User: How can an antibody grip a site that mixes greasy side chains, which favor burial, with neighboring positive and negative charges, which need water or a partner? The target is an ABM domain-containing protein from Gammaproteobacteria.

Target: MSQNVVEIVKFKLAPGVSEQDFLPLNEAFQAFIAEQPGLLYRSLAKQPDNHGYIDVIYWQSMEDSKRTAEAFNNSAACMDFLALIDKDSVVMTHNMIIAQSACTG

Starting antibody Fv: VH: QVQLQQSGPRLVRPSQTLSLTCAISGDSIRSALAIWSWIRQSPSRGLEWLGRTELTVRPRNDYAVSVKSRITVNPDTSRNQFTLQLNSVTPEDTALYYCARLQIDVPEFRRLFAYWGQGTLVTVSS VL: QSALTQPASVSGSPGQSITISCTGTSSDVGGGNPVSWYQQHPDKAPKVLLYEVEPANSGVSSRFSGSKSGNTASLTISGLQAEDQADYHCSSKLDSRTWVFGGGTKLTVL

The two are predicted to dock like this:
């Protein structure tokens, strides 16, 4: 039985990059990830007090997350997105989801 | 395939500036997955990391404390290359100089010196 | 600034296992910074061998493995072969943006 996965990425923008510069490239990245098999949901959040961002991505399986990582490496939109990020600030984890509430809707 | 090709003089006189160039093929100096580095090797000190340049919106440079008062690493985006300048050299700067690409492997963000130039043996003597 | 300490040389016979140590400090190896290992044959540039405890890529034999405990990382080569005769270098981040290498270890296969 496949387990759903939550990918959590914390990061800051590279020096000299404003949120205004970043948001259009996030839109292009969103278009990329929305087409990836196994994506369940994505939320990009801004941390308080200028501490950066948290990207939370739900996947159907660990395999779906890994396959998307390979596609990421070959996407111009993803490389443009990555170029605006302070790569030394990135902290990423993949976590098996063991409990989840139903969505209301 | 990424390749790094070095060029520059092999003999430099004391007190002069050592200048080396690393030309990049098969990749762009602007790659979001790469950080461009200089490393030298001598029998007495082994491999010694000297410095790096990283291109985001502008160059971000970092240097080893041992040389930071004398070193500059400059990217040249129009020629897809980067240079090392080491000022005020002494015979102790005699070494085999390498350029290297520190590769950032996503999604794990592993950092590895995966590609190296061929090396340039630079002798500092009168 | 600290350097990573490696033995100057180690030796072994074909088929044996050998281990090369790389000792840093609590602010690099002991601080959780990843350690990488490079193999260098004579007159060649270094080639990446390990990231942390595993081969860096599929082209690196599973005979190469690593371990890390406290301030020390170790490279183990099992089933030693003649072509393993080379210099071996460890590396770690010194801080978020700078790097350090060990002094290197010459492996002789007898």
């Amino acid at each position: 039985m496949s387990q759903n996965v939550v990918e959590i990425v914390k990061f800051k923008l590279a020096p000299g990059v404003s949120e205004q510069d970043f948001l259009p490239l996030n839109e292009a990245f969103q278009a990329f990830i929305a087409e990836q098999p196994g994506l369940l949901y994505r939320s990009l959040a801004k941390q308080p007090d200028n501490h950066g961002y948290i990207d939370v991505i739900y996947w159907q399986s660990m395999e779906d997350s890994k396959r998307t990582a390979e596609a990421f490496n070959n996407s111009a939109a993803c490389m443009d997105f990555l170029a605006l990020i302070d790569k030394d600030s990135v902290v990423m984890t993949h976590n098996m989801i063991i409990a989840q509430s139903a969505c209301t809707g | 395939q990424v390749q790094l090709q070095q060029s520059g003089p092999r003999l430099v006189r004391p007190s002069q500036t050592l200048s080396l160039t690393c030309a990049i093929s098969g990749d762009s100096i602007r790659s979001a997955l790469a950080i461009w580095s200089w490393i030298r090797q001598s029998p007495s000190r082994g491999l010694e990391w000297l410095g790096r340049t990283e291109l985001t919106v502008r160059p971000r440079n970092d240097y080893a404390v041992s040389v930071k008062s004398r070193i500059t690493v400059n990217p040249d985006t129009s020629r897809n290359q980067f240079t090392l300048q080491l000022n005020s050299v002494t015979p102790e700067d005699t070494a085999l100089y390498y350029c290297a690409r520190l590769q950032i492997d996503v999604p794990e963000f592993r950092r590895l010196f995966a590609y190296w130039g061929q090396g340039t043996l630079v002798t500092v003597s009168s | 600034q600290s350097a990573l300490t490696q033995p100057a040389s180690v030796s072994g016979s074909p088929g044996q296992s050998i281990t090369i140590s790389c000792t840093g400090t609590s602010s690099d190896v002991g601080g959780g910074n990843p350690v990488s290992w490079y193999q260098q044959h004579p007159d060649k540039a270094p080639k990446v061998l390990l990231y942390e405890v595993e081969p860096a890529n599929s082209g690196v034999s599973s005979r190469f493995s690593g371990s890390k405990s406290g301030n020390t990382a170790s490279l183990t080569i099992s089933g030693l072969q003649a072509e393993d005769q080379a210099d071996y270098h460890c590396s770690s981040k010194l801080d978020s943006r700078t790097w350090v290498f060990g002094g290197g270890t010459k492996l002789t296969v007898l």

Reply: It has to match both shape and charge. All structures and outcomes described here come from computation, and none from measurement. Numbering runs sequentially along each chain, without an antibody scheme. Each candidate is compared with the reference, the best design so far.

User: What happens with tyrosine in place of heavy-chain Arg52, in CDR-H2?

Reply: This candidate is expected to be a weaker binder. Arginine forms a salt bridge with target Asp88, whereas tyrosine finds no lasting partner. Heavy-chain Arg111 gains packing against target Lys87, but that apparently cannot make up for the lost charge pair.

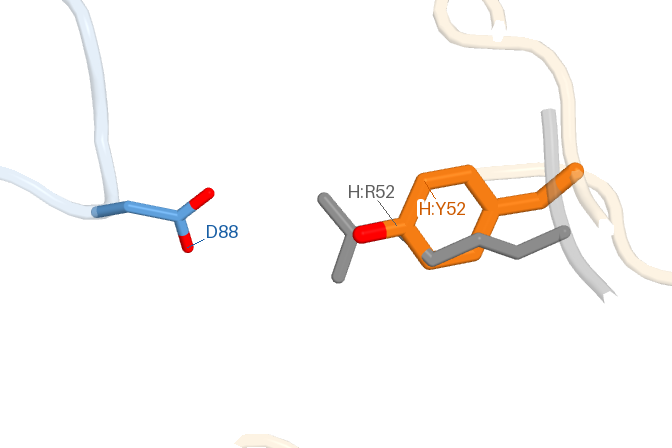
Tyrosine (orange, new) in place of heavy-chain Arg52 (gray, old), with target Asp88 (blue). Throughout, dashed lines are the polar contacts of just the one model drawn; only those that persist from model to model count as bonds in the text.

User: And threonine in place of heavy-chain Glu54, with leucine in place of heavy-chain Ile104?

Reply: The pair is predicted to diminish binding greatly. In the reference, Glu54 in CDR-H2 forms a salt bridge with target Lys87, and Ile104 in CDR-H3 rests against that same lysine. The candidate cannot be placed reliably on the target, so its contacts are unknown and neither mutation can be singled out.

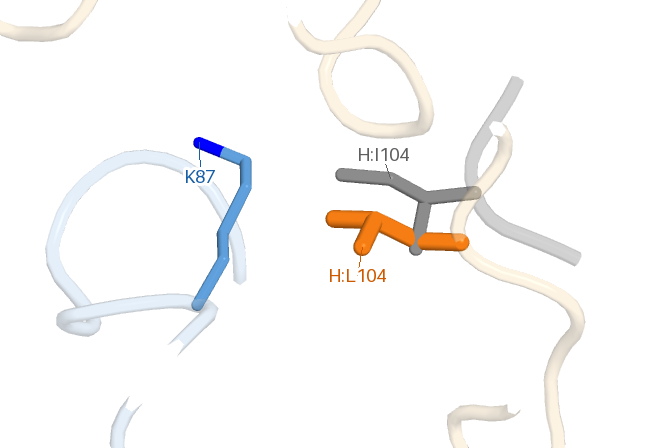
Leucine in place of heavy-chain Ile104, with target Lys87.

User: What about lysine in place of heavy-chain Glu54, plus tyrosine in place of light-chain Ser96?

Reply: A much weaker binder is expected, again with no dependable bound structure. Lysine would remove a negative charge near target Asp88, but might repel target Lys87. In CDR-L3, the serine only grazes Asp88, and a bulky ring may not fit there. Either mutation could be responsible.

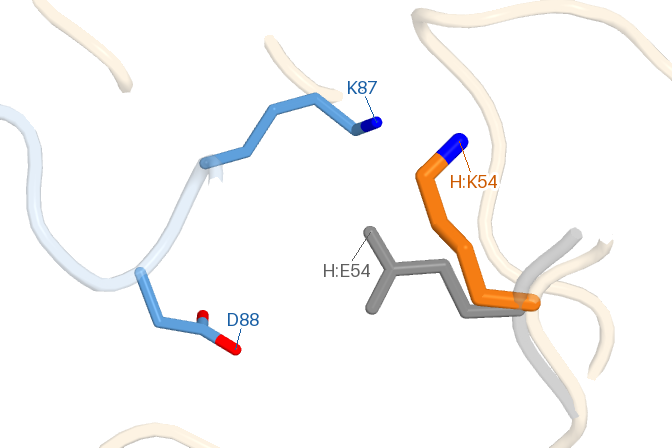
Lysine in place of heavy-chain Glu54, overlaid on the reference pose, with target Lys87 and Asp88.

User: How does asparagine in place of heavy-chain Val106 fare?

Reply: It is predicted to boost binding, and this candidate becomes the reference. The CDR-H3 valine only brushes target Phe72, Asn73 and Leu82. Asparagine hydrogen-bonds to Asn73, and heavy-chain Leu33 now packs against that residue too. An amide, able to both donate and accept hydrogen bonds, probably suits this polar spot on the helix.

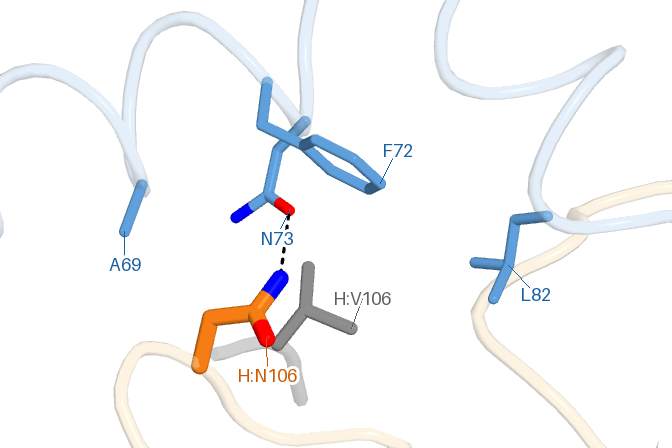
Asparagine in place of heavy-chain Val106, with target Ala69, Phe72, Asn73 and Leu82.

User: Suppose the heavy chain has lysine in place of Arg52 and aspartate in place of Glu108?

Reply: Predicted binding is about the same, so the reference stays. Both mutations conserve charge. Lysine keeps the salt bridge to target Asp88, while the CDR-H3 aspartate skims target Met92, as glutamate does, and also His94. Some packing appears elsewhere, but heavy-chain Asp62 now lies near the like charge of Asp88, perhaps offsetting it.

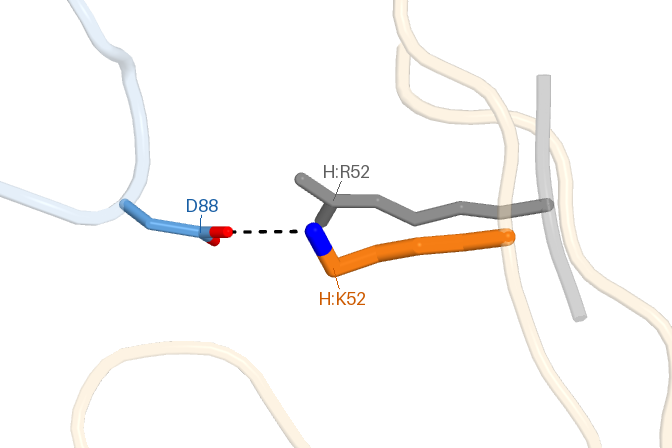
Lysine in place of heavy-chain Arg52, with target Asp88.

User: And valine in place of heavy-chain Arg60, with isoleucine in place of heavy-chain Glu108?

Reply: No real change is predicted, and neither mutation is kept. Valine in CDR-H2 lies against target Pro15, as arginine does, and isoleucine makes only glancing contact with target Met92 and His94. Heavy-chain position 108 seems too peripheral for its chemistry to matter much.

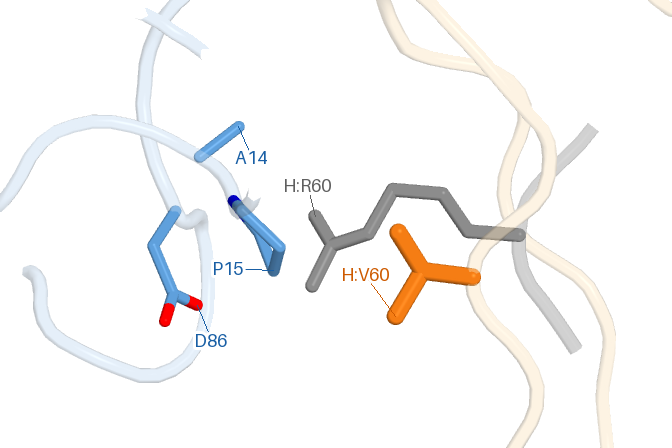
Valine in place of heavy-chain Arg60, with target Ala14, Pro15 and Asp86.

User: What does tyrosine in place of heavy-chain Ile104 do?

Reply: It is predicted to diminish binding. Tyrosine retains the packing against target Lys87 and adds a hydrogen bond to target Asp88, while the backbone of heavy-chain Ala32 gains one to Lys87. These contacts do not explain the loss, though the larger ring may fit less comfortably.

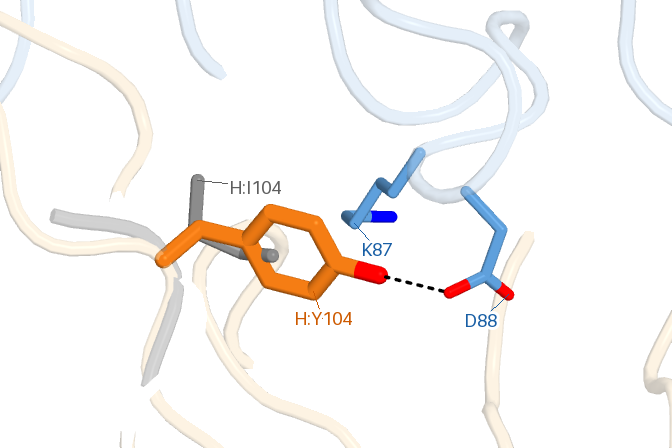
Tyrosine in place of heavy-chain Ile104, with target Lys87 and Asp88.

User: What about glycine in place of heavy-chain Arg111, in CDR-H3?

Reply: That candidate is expected to be a far weaker binder. Arginine hydrogen-bonds to the backbone of target Lys87 and Val90, while glycine makes no persistent contact. Heavy-chain Asn106 also loses its bond to target Asn73 and leans on target Phe72. Removing the side chain plausibly leaves a gap and loosens the loop.

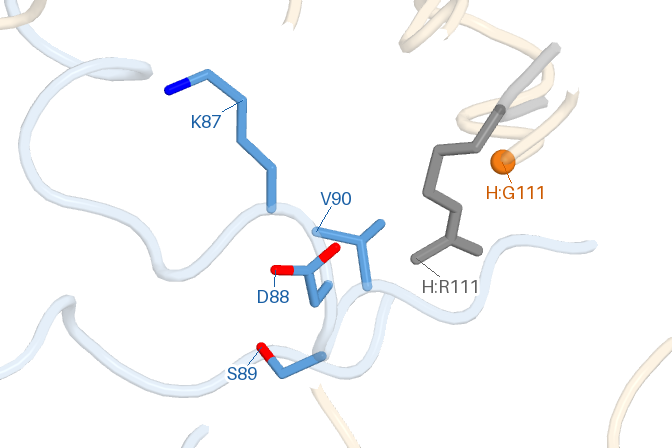
Glycine in place of heavy-chain Arg111, with target Lys87, Asp88, Ser89 and Val90.

User: How about proline in place of heavy-chain Ala32, with leucine in place of heavy-chain Phe109?

Reply: Together they are predicted to diminish binding sharply. In CDR-H1, proline keeps alanine's contacts with target Met79 and Leu82 and adds Ala83. In CDR-H3, phenylalanine spans target Leu82, Lys87, Val90 and Met92, but leucine reaches only Val90 and Met92. That reduced coverage is the likelier cause, although this pair cannot establish it.

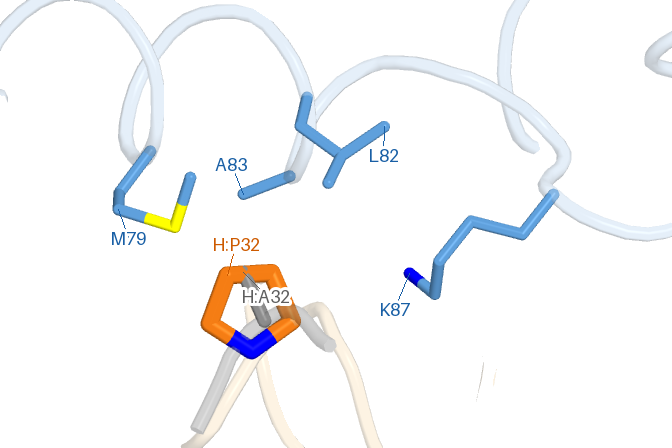
Proline in place of heavy-chain Ala32, with target Met79, Leu82, Ala83 and Lys87.

User: And proline in place of both Ala32 and Val57 in the heavy chain?

Reply: This is expected to be a stronger binder, and both prolines join the reference. Pro32 again adds target Ala83. Position 57, in CDR-H2, trades target Leu84 for Ala14 and Val17, and heavy-chain Thr56 gains hydrogen bonding to target Lys87. Proline restricts the backbone and may steady these loops, but the credit belongs to the pair.

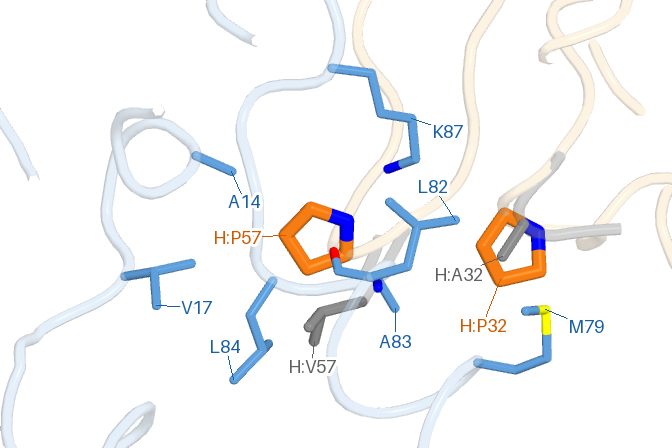
Prolines in place of heavy-chain Ala32 and Val57, with target residues including Ala14, Val17, Ala83 and Leu84.

User: What comes of tryptophan in place of heavy-chain Phe109, plus aspartate in place of heavy-chain Ala114?

Reply: The prediction is a much weaker binder. Tryptophan keeps phenylalanine's partners and adds a hydrogen bond to the backbone of target Lys87. However, heavy-chain Thr56, Pro57 and Arg60 lose contacts with target Lys87, Val17 and Pro15, respectively. The larger ring may displace CDR-H2, or the new charge may disturb CDR-H3, even though position 114 has no stable target contact before or after.

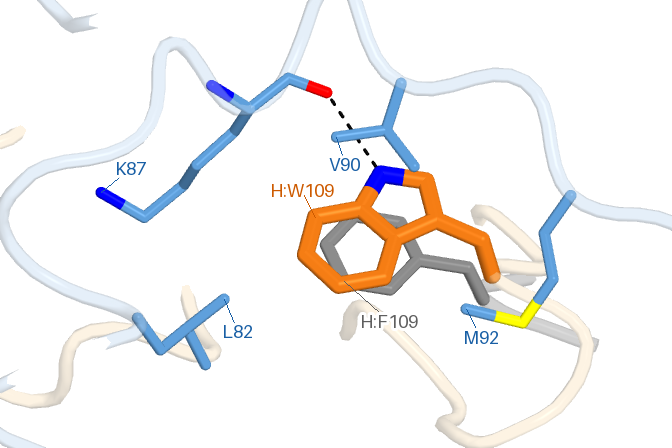
Tryptophan in place of heavy-chain Phe109, with target Leu82, Lys87, Val90 and Met92.

User: And glutamate in place of light-chain Arg97, in CDR-L3?

Reply: This mutation is predicted to diminish binding severely. Arginine forms salt bridges with target Asp86 and Asp88 and packs against the latter. Glutamate loses these and sets a negative charge beside Asp88. Heavy-chain Arg60 picks up a bridge to Asp88, apparently too little to offset the charge reversal.

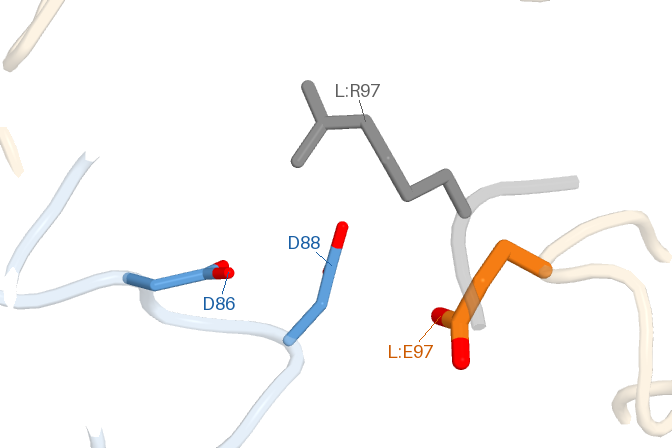
Glutamate in place of light-chain Arg97, with target Asp86 and Asp88.

User: What about leucine in place of heavy-chain Ile104 on its own?

Reply: It is expected to give a weaker binder. Both isomers lie against target Lys87, but with leucine, heavy-chain Phe109 loses contact with target Met92. Isoleucine branches next to the backbone, unlike leucine or tyrosine, and that may help shape CDR-H3.

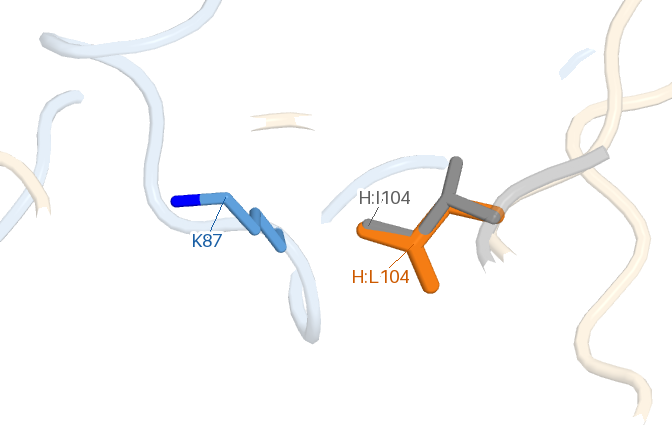
Leucine in place of heavy-chain Ile104, with target Lys87.

User: How does methionine in place of heavy-chain Arg111 compare?

Reply: Methionine is predicted to boost binding and is carried into the reference. It gives up arginine's hydrogen bonds to the backbone of target Lys87 and Val90, and packs against Lys87 and Asp88 instead. Taken with the glycine result, this suggests that filling the space matters more here than charge or hydrogen bonding.

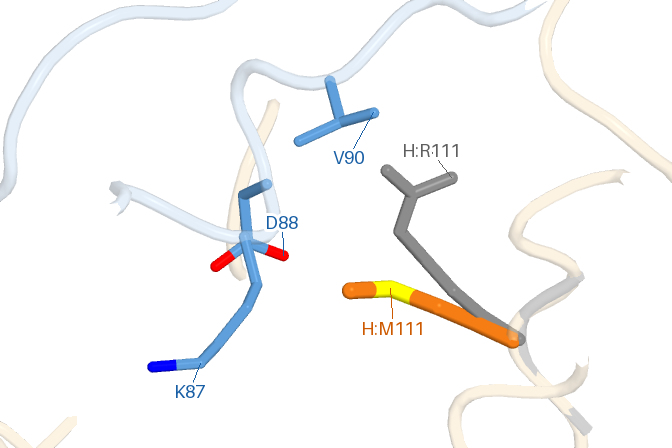
Methionine in place of heavy-chain Arg111, with target Lys87, Asp88 and Val90.

User: Suppose the heavy chain has glutamate in place of Asp105 and valine in place of Asn106?

Reply: A weaker binder is expected. Neither acid at position 105 holds a target contact. Valine rests on target Phe72, giving up asparagine's packing against target Ala69 and its hydrogen bond to Asn73. This agrees with the earlier gain from asparagine, though glutamate may contribute to the loss.

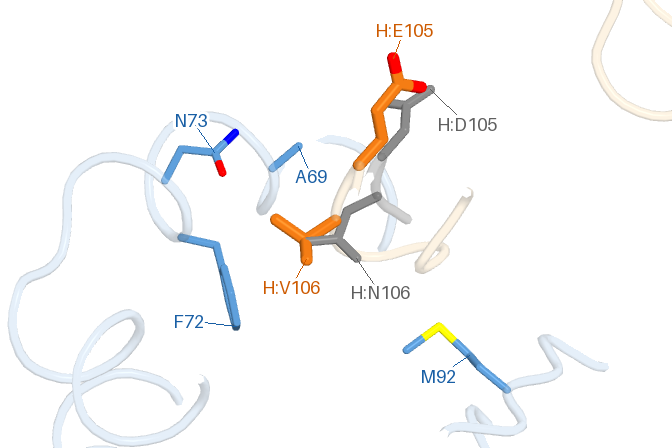
Valine in place of heavy-chain Asn106 and glutamate in place of heavy-chain Asp105, with target Ala69, Phe72, Asn73 and Met92.

User: And methionine in place of heavy-chain Phe109?

Reply: That is predicted to diminish binding. Methionine keeps target Val90 but loses Leu82, Lys87 and Met92. A slender, flexible chain probably cannot cover this patch as a flat ring does.

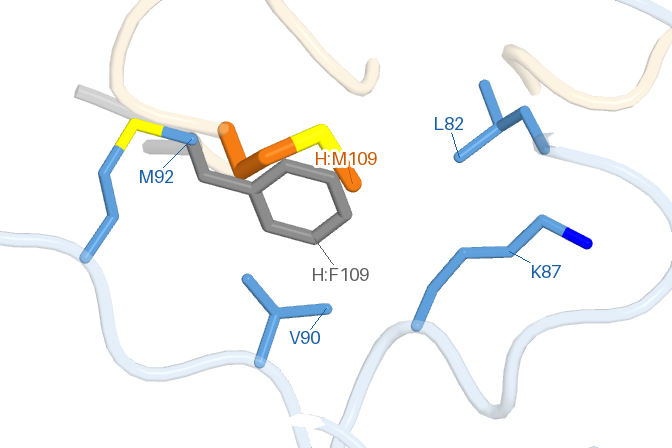
Methionine in place of heavy-chain Phe109, with target Leu82, Lys87, Val90 and Met92.

User: Which design comes out best overall?

Reply: The one carrying heavy-chain Pro32, Pro57, Asn106 and Met111. It is expected to be a far stronger binder than the starting antibody, and its interface is modelled with confidence.

Final design: VH: QVQLQQSGPRLVRPSQTLSLTCAISGDSIRSPLAIWSWIRQSPSRGLEWLGRTELTPRPRNDYAVSVKSRITVNPDTSRNQFTLQLNSVTPEDTALYYCARLQIDNPEFRMLFAYWGQGTLVTVSS VL: QSALTQPASVSGSPGQSITISCTGTSSDVGGGNPVSWYQQHPDKAPKVLLYEVEPANSGVSSRFSGSKSGNTASLTISGLQAEDQADYHCSSKLDSRTWVFGGGTKLTVL

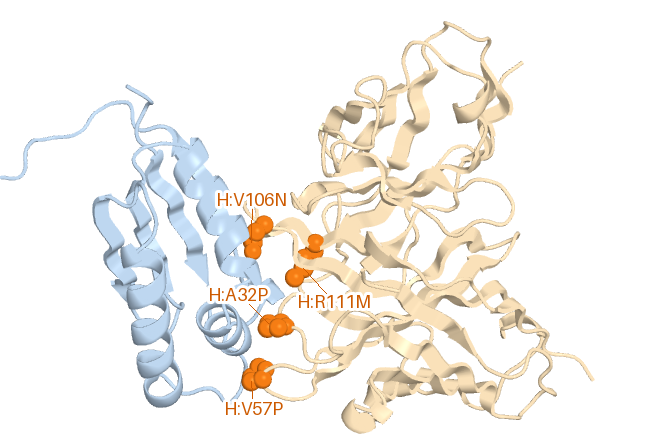
The whole final complex, with the target pale blue, the binder pale orange and side chains that differ from the start as orange spheres.

User: What does this target want from a binder?

Reply: At the target's charged loop, the predictions favor complementary charges: light-chain Arg97 facing Asp86 and Asp88, and a positive side chain at heavy-chain position 52 facing Asp88. Around target Lys87, they favor packing from heavy-chain Ile104 and Met111. Heavy-chain Glu54 supplies a salt bridge there, though its contribution is never isolated.

Elsewhere on the heavy chain, they favor phenylalanine at 109 across target Leu82, Val90 and Met92, an amide at 106 facing target Asn73, and prolines at 32 and 57 together against nonpolar surface. They argue against an acid at light-chain position 97 and, in the heavy chain, against losing the charge at 52, reshaping 104, removing the ring at 109 or emptying 111. An added hydrogen bond alone does not ensure stronger predicted binding.